Edits to an antibody Fv directed at gamma-glutamylcyclotransferase

Target, gamma-glutamylcyclotransferase from Pseudomonadota: MNDRLFVYGTLLPGSPHPLARRLAAESDDLGPAQVPGLLYDLGGYPGLRHQPGTPARVQGRLLRLHDPGRSLPWLDAYEGCSPRDPRPHEYRRVELPVQTAQGDRVTAWAWLWQGLPRGRLIAGGDWLASVSRGES

Starting Fv, numbered sequentially along each chain: VH: QVQLQQPGAELVKPGASVKLSCKASGYTSTYYNMNWVKQRPGQGLEWIGNIISYEDETHYNEKFKNKATLTVDTSSSTAYMQLSSLTSDDSAVYYCANYDTYDGYWGQGTLVTVSA VL: DIVMTQAAPSVPVTPGESVSISCRSSKSLVLTKGGTFLYWFLQRPGQSPQLLIYRASNRYSGVPDRFSGSGSGTAFTLRISRVEAEDVGVYYCLQDTRYPDTFGAGTKLELK

The two are predicted to dock like this:
């Protein structure tokens, strides 16, 4: 089972969300990473639309889960895509290639937004930077 | 500051076509997500469709998919809506608008009058 | 299609009174993680619509604090305290959760 995880939103290290602390305790932070795509502010939380051919990049971090069999189920529940969550799911967990700061390409789990491309497009694809600059 | 500029009025004959423009200024990231809205005199607002150039997507209200064609010219920051086969039912004010869960900007609207 | 219902076509009000305008959706507008794609616009006579409230309860910059939005799921309310003459116009709710985007039919605020 793949133990690599790409996070880009409310679960980032440094996020105030309580579950970001839980994830930090269950993983090692492998450093900055990015994926090609568009990042939307959906009303205080982000959605990633993966687009391999776009020049736009979404900024995040690559994590190594200590036990993916333990962590992935509660992460899916948080993202609303566990087997018990009603369909259709707003997010989908996929494996995708992630570019690390060292220039490596690593396949990692990520949650992709399945809804409409509505909401505010986050220029630069950097969730924490957008939140620290306020809602404007 | 975001601004959406539309011509004030168009007088057209039944059966003709008209191409309405909406010139955007002050956008950086969202000026290519343009919605078009119809309002007949004394009536409510009706969504026609939108065009999202950075997603390469155009969506239409089913009611208008054979009436309206949405395009953008990115070099001039101008969105267009072409209305075809005009009838008196098409006489209305047509707005362009951008709304993104945090903001909502509207043009001043173009009054289209279809008259023999 | 999500149907947006504003049950009152008009509301007469005396200046200084408070008023509530309701909007109901045929489906929930609240996403799993709490995002809400509900807006309130005011269209004053002879003008284009202007934004009052975004994400159901957030007052847009420059909108007086006598305007407030509330609600969740399928039921939403715009409250106007201490109505002034400049508040006259038609109030619309809008959702953009699902295509097609849909407006309520509007509620006209009139001074009596």
């Amino acid at each position: 089972m793949n133990d690599r995880l790409f996070v880009y939103g409310t679960l980032l290290p440094g996020s105030p969300h309580p579950l970001a602390r839980r994830l930090a305790a269950e993983s090692d932070d492998l450093g900055p990473a990015q994926v090609p795509g568009l990042l939307y502010d959906l009303g205080g939380y982000p959605g990633l639309r993966h687009q391999p051919g776009t020049p736009a990049r979404v900024q995040g971090r690559l994590l190594r889960l200590h036990d993916p069999g333990r962590s992935l189920p509660w992460l899916d529940a948080y993202e609303g895509c566990s087997p018990r969550d009603p369909r259709p799911h707003e997010y989908r967990r996929v494996e995708l290639p992630v570019q690390t700061a060292q220039g490596d390409r690593v396949t990692a789990w990520a949650w992709l937004w399945q809804g409409l491309p509505r909401g505010r497009l986050i220029a630069g694809g950097d969730w924490l930077a957008s939140v620290s600059r306020g809602e404007s | 500051q975001v601004q959406l500029q539309q011509p004030g009025a168009e007088l057209v004959k039944p059966g003709a076509s008209v191409k309405l423009s909406c010139k955007a200024s002050g956008y950086t990231s969202t000026y290519y997500n343009m919605n078009w809205v119809k309002q007949r005199p004394g009536q409510g607002l009706e969504w026609i469709g939108n065009i999202i150039s950075y997603e390469d997507e155009t969506h239409y209200n089913e009611k208008f998919k054979n009436k309206a064609t949405l395009t953008v010219d990115t070099s001039s920051s101008t969105a267009y809506m072409q209305l075809s086969s005009l009838t008196s039912d098409d006489s209305a004010v047509y707005y362009c608008a951008n709304y993104d869960t945090y903001d909502g900007y509207w043009g001043q609207g173009t009054l289209v009058t279809v008259s023999a | 299609d999500i149907v947006m219902t504003q049950a009152a076509p008009s509301v007469p009000v005396t200046p200084g009174e408070s008023v509530s305008i309701s909007c109901r959706s045929s489906k929930s507008l609240v996403l799993t993680k709490g995002g809400t794609f509900l807006y309130w616009f005011l269209q004053r006579p002879g003008q284009s619509p202007q934004l009052l409230i975004y994400r159901a309860s957030n007052r847009y910059s420059g909108v007086p604090d006598r305007f407030s939005g509330s609600g969740s799921g399928t039921a939403f309310t715009l409250r106007i305290s201490r109505v002034e003459a400049e508040d006259v116009g038609v109030y619309y709710c809008l959702q953009d959760t699902r295509y097609p985007d849909t407006f309520g039919a509007g509620t006209k605020l009139e001074l009596k």

All structures, and all gains, losses and ties in binding, were computed rather than measured.

1. What VH N50E/E55S did was greatly reduce predicted binding relative to the parent (the best design so far, here the starting Fv). In CDR-H2, VH N50 had only grazed target R118, whereas VH E55 had formed a salt bridge with target R49, hydrogen-bonded to Y40 and Q51, and packed against L38 and P117. No reliable complex was obtained. Serine was probably too short to maintain this network, although the two edits were not separated.

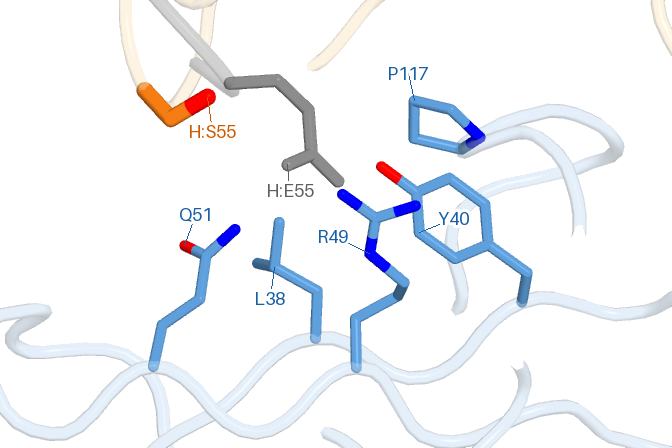
VH E55S near target L38, Y40, R49, Q51 and P117, with the old side chain gray, the new one orange and target residues blue. Here and below, any dashes link polar atoms that lie close in one sampled model; the text goes by what most predictions agree on, which may be fewer bonds.

2. For VH Y99D/VL R55L, the predicted consequence for complex formation was a large loss. VH D99 in CDR-H3 turned a marginal contact with target R118 into a salt bridge. In CDR-L2, however, VL L55 only brushed target L42 and G43, where arginine had packed against G43 and hydrogen-bonded to its backbone. VH D100 also lost its packing and salt bridge with target R120, and VH T101 left target G119. The new ion pair apparently could not offset these losses.

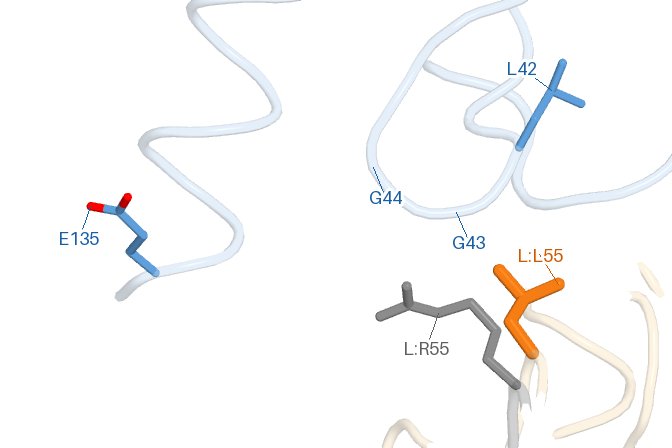
VL R55L near target L42, G43, G44 and E135.

3. Modelling suggested that VL D101Y hindered recognition of the target. This CDR-L3 position traded a salt bridge with target R118 for packing against L116. Hydrogen bonds appeared from VH T101 to target D41 and from VL D96 to target R118, while VL D96 lost its packing on R118 and VL R55 its hydrogen bond to target G43. Charge pairing seemed worth more here than an aromatic contact.

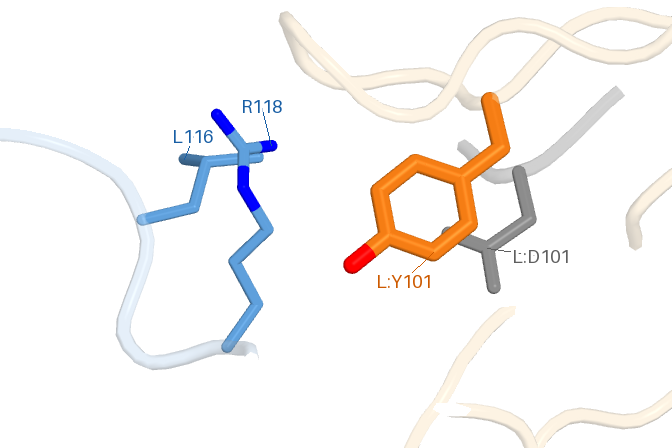
VL D101Y near target L116 and R118.

4. VH E55Q/VL R55T had as its predicted outcome a large loss of affinity. The complex could not be modelled with confidence. Glutamine kept the reach of VH E55 but lacked the charge to pair with target R49, and threonine was probably too short to replace VL R55 against target G43. Either edit could have been responsible.

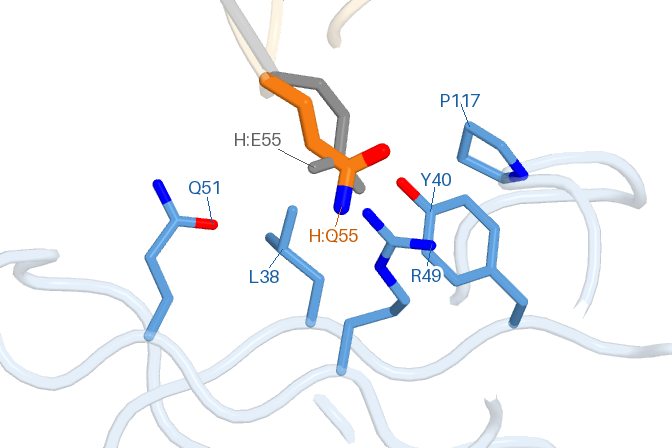
VH E55Q near target L38, Y40, R49, Q51 and P117.

5. As a variant of the parent, VH T101N/VL K33L was predicted to be a much weaker binder. VH T101 had rested on target G119. VL K33 in CDR-L1 had lain against target Y45, Y78 and Y91 and formed a salt bridge with E79. Lysine offers both a hydrocarbon stem for such rings and a charged tip, and leucine lacks the latter. With no dependable pose, the share of each edit remained unknown.

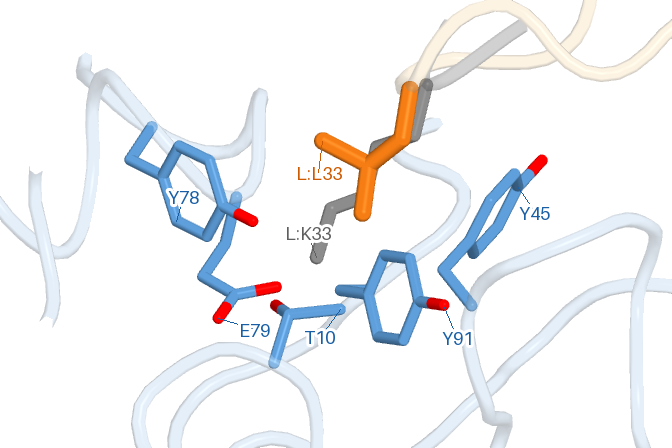
VL K33L near target T10, Y45, Y78, E79 and Y91.

6. Computationally, the Fv carrying VH Y102E bound comparably to the parent, which was retained. The CDR-H3 tyrosine had packed against target D41 and R120 and hydrogen-bonded to D41 and the G44 backbone. Glutamate formed a salt bridge with target R120 but brought like charge close to D41. VH D100 lost its own salt bridge and packing with R120, and VH T101 shifted from target G119 to R120. One acidic partner for R120 seemed to have replaced another, with no net benefit.

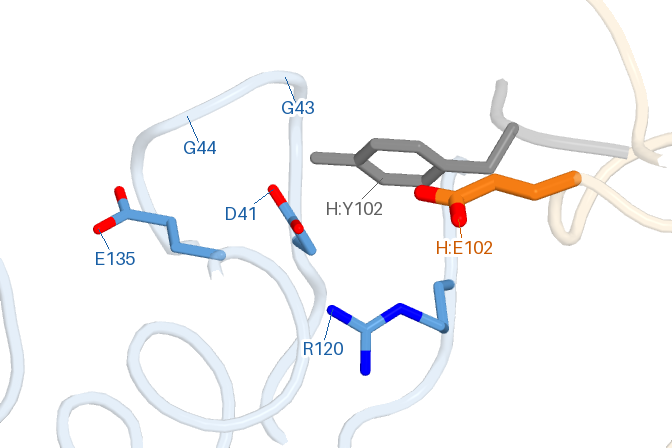
VH Y102E near target D41, G43, G44, R120 and E135.

7. What VH D100W did was sharply reduce predicted binding. The CDR-H3 aspartate had engaged target R120 through a salt bridge, packing and a hydrogen bond between backbones. Tryptophan gave no credible pose, presumably because it removed the charge and added bulk where the two loops met closely.

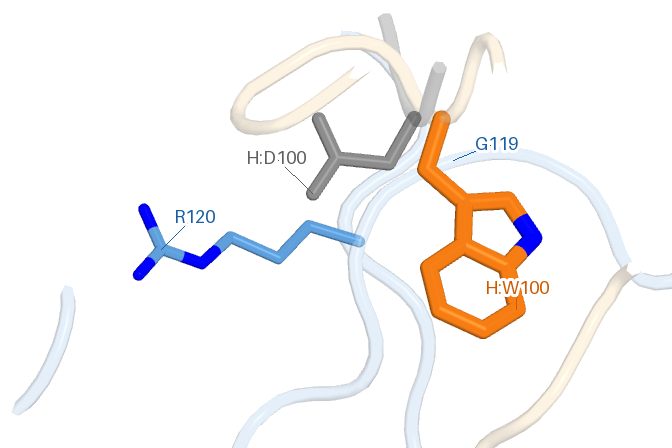
VH D100W near target G119 and R120.

8. For VH E57I/D100E, the computed consequence for complex formation was a large loss. The binding mode became uncertain. Isoleucine could not reproduce the salt bridge between VH E57 in CDR-H2 and target R49. Glutamate preserved the charge of VH D100, but its extra length may have fitted poorly against target R120. Neither edit was tested alone.

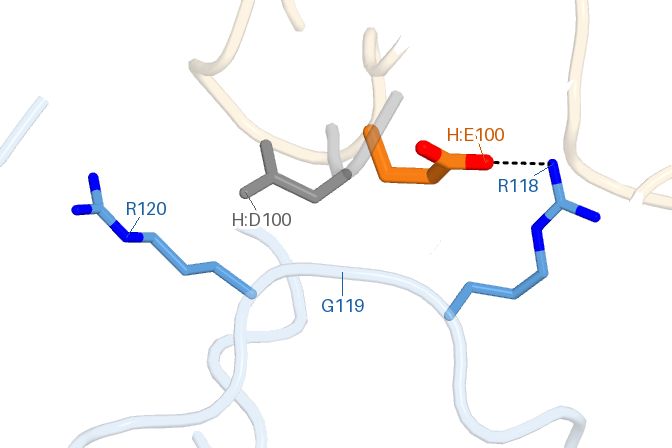
VH D100E near target R118, G119 and R120.

9. Modelling suggested that VL L31K/R55S severely hindered recognition of the target. No trustworthy pose emerged. VL L31 in CDR-L1 had packed against target E90 and W113, a contact that may have suited a branched hydrophobic residue better than lysine. Serine also removed the long VL R55 side chain that had reached target G43. The two effects could not be distinguished.

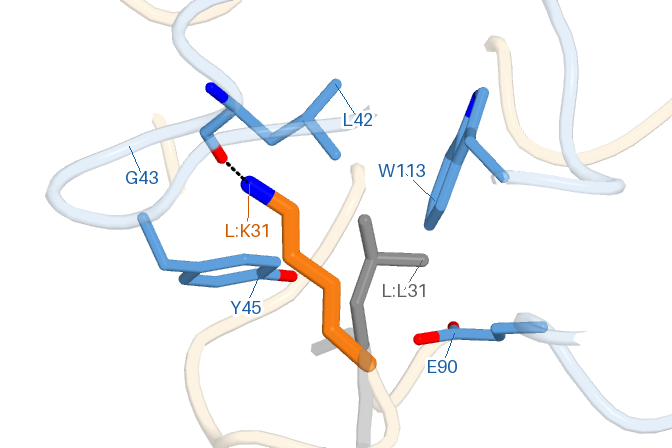
VL L31K near target L42, G43, Y45, E90 and W113.

10. VL F37M had as its predicted outcome a gain of affinity, and it became the parent. Phenylalanine in CDR-L1 had packed against target L42, which methionine scarcely contacted. VH T101 now packed on L42 instead and hydrogen-bonded to the backbone of target D41 and R120. The slimmer, flexible side chain may have let CDR-H3 settle closer. The hydrogen bond from VL R55 to target G43 was lost and thus appeared dispensable.

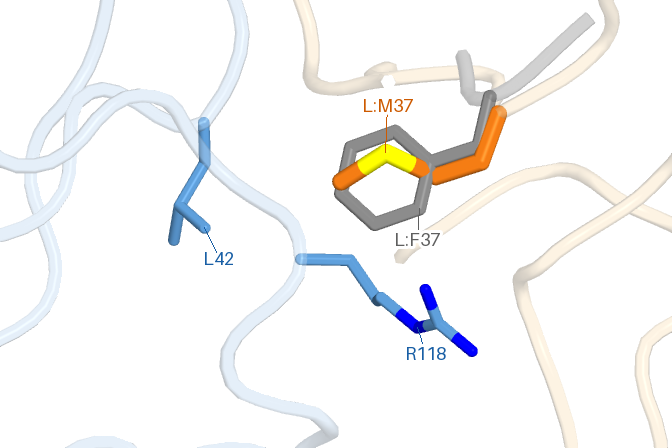
VL F37M near target L42 and R118.

11. As a variant of the new parent, VL T97L was predicted to be a weaker binder. Both residues at this CDR-L3 position only skimmed target L116, so direct contacts did not explain the result. Elsewhere, VH D100 lost its salt bridge with target R120. VH T101 gained a hydrogen bond to the target R118 backbone but lost its bond to D41 and its packing on L42. The cost was probably indirect and specific to this parent's surrounding residues.

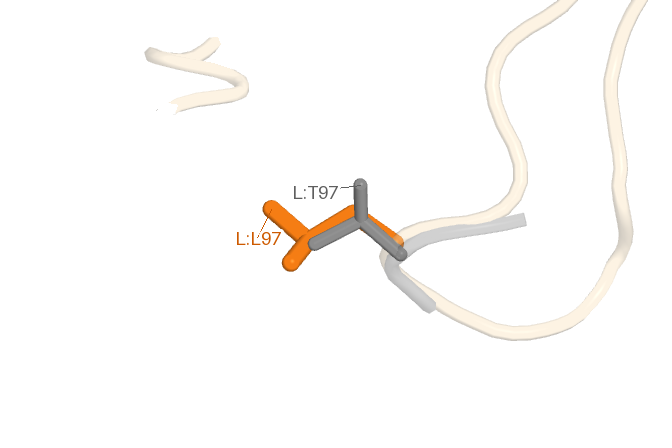
VL T97L, with no target residue close enough to be drawn.

12. Computationally, the Fv carrying VL Y39Q bound unfavorably compared with the parent. Neither residue at this CDR-L1 position made a stable contact with the target. Nevertheless, VH D100 moved its packing and salt bridge from target R120 to R118, VH T101 hydrogen-bonded to the R118 backbone, and VH E55 lost its packing on target P117. The tyrosine may have helped to position CDR-H3.

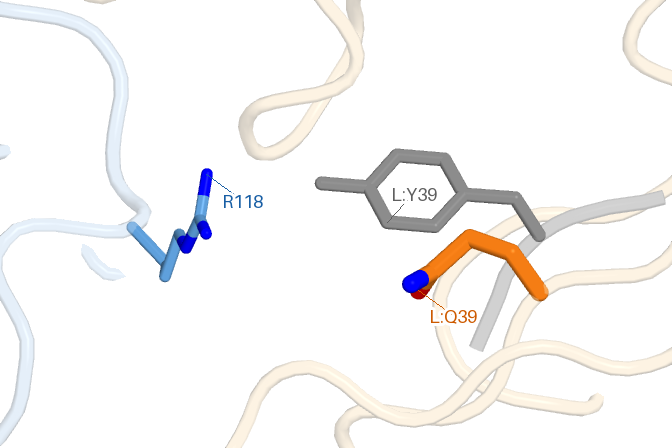
VL Y39Q near target R118.

13. What VL Y39V did was reduce predicted binding. Valine likewise had no lasting target contact. VH D100 again left target R120 and packed on R118, while VH T101 exchanged its hydrogen bond to the target D41 backbone for one to the R118 backbone. Similar shifts with a polar and a hydrophobic replacement suggested a supporting role for the large aromatic ring.

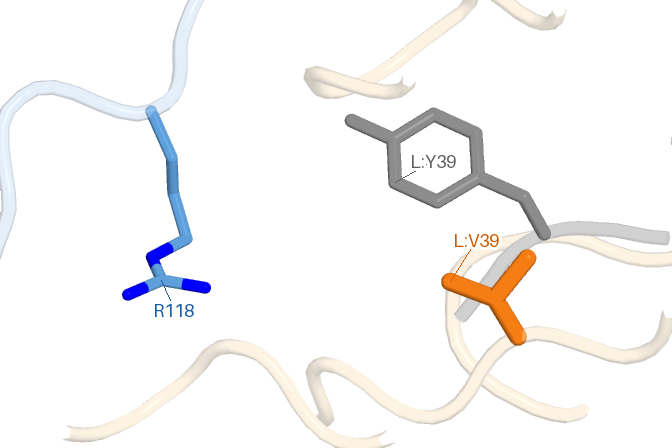
VL Y39V near target R118.

14. For VL G35S, the predicted consequence for complex formation was a gain, and the edit was carried forward with VL F37M. The CDR-L1 glycine had made a backbone hydrogen bond to target Y45. Serine instead packed against Y45 and hydrogen-bonded to the backbone of target L42 and G43. Its small hydroxyl side chain appeared well suited to the exposed main chain of this loop.

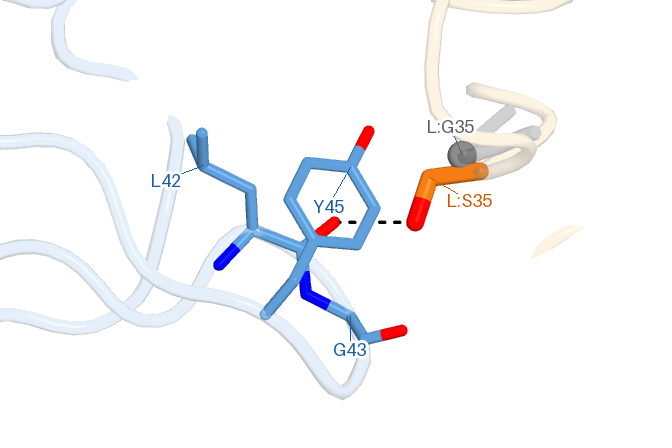
VL G35S near target L42, G43 and Y45.

15. Modelling suggested that VL D96G/T97L enhanced recognition of the target, and both edits were kept. VL D96 had packed against target R118, whereas glycine made only glancing contact with L116 and R118. VL L97 remained marginal to target L116. VH Y99 and VL M37 now packed on R118, and VH T101 formed a hydrogen bond between its backbone and that of R118, although VL T32 lost packing on target E90. Removing the aspartate may have made room for this arrangement. VL T97L alone had been unfavorable on an earlier parent, but VL D96G was never isolated, so the gain belonged to the pair.

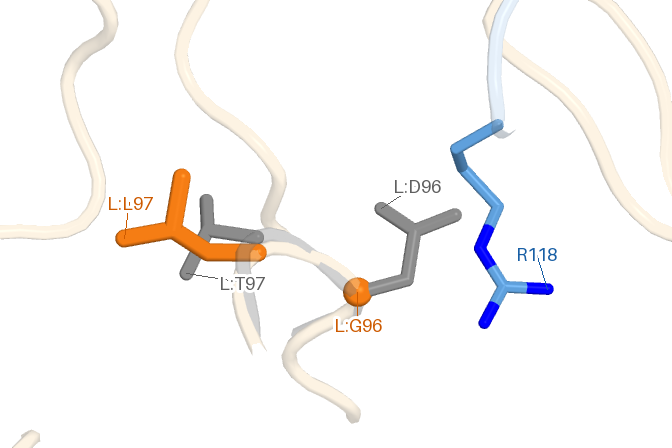
VL D96G/T97L near target R118.

The best design carried VL G35S/F37M/D96G/T97L with VH unchanged. It had a confidently modelled interface and was predicted to bind far better than the starting Fv.

Final Fv: VH: QVQLQQPGAELVKPGASVKLSCKASGYTSTYYNMNWVKQRPGQGLEWIGNIISYEDETHYNEKFKNKATLTVDTSSSTAYMQLSSLTSDDSAVYYCANYDTYDGYWGQGTLVTVSA VL: DIVMTQAAPSVPVTPGESVSISCRSSKSLVLTKGSTMLYWFLQRPGQSPQLLIYRASNRYSGVPDRFSGSGSGTAFTLRISRVEAEDVGVYYCLQGLRYPDTFGAGTKLELK

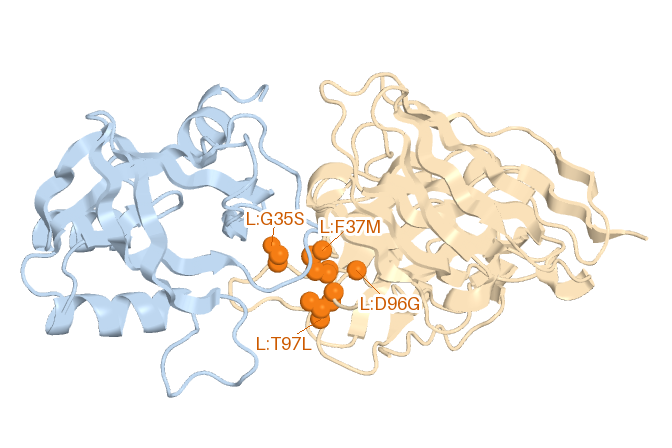
The final complex, with the target pale blue, the binder pale orange and side chains that differ from the start as orange spheres.

Overall, the predictions favored acidic partners for the target's arginines: VH E55 and E57 for R49, VH D100 and D103 for R120, and VL D101 for R118. Target R118 also appeared to benefit from packing by VH Y99 and flexible VL M37, with glycine at VL 96 beside leucine at VL 97. The target loop from D41 to Y45 favored small hydroxyl residues at VL S35 and VH T101, while VH Y102 could become glutamate without predicted gain or loss. Elsewhere, the best design retained aromatic VH Y54 against target L38, Y40 and L121, hydrophobic VL L31 against target W113, and long, basic VL K33 among the target tyrosines beside E79.

The predictions argued against large aromatics at VH 100 or VL 101, smaller residues at VL Y39, and VL T97L by itself. Removing the charge at VH E55, VH E57, VL K33 or VL R55, or adding one at VL L31, was also disfavored, although that evidence came only from paired edits.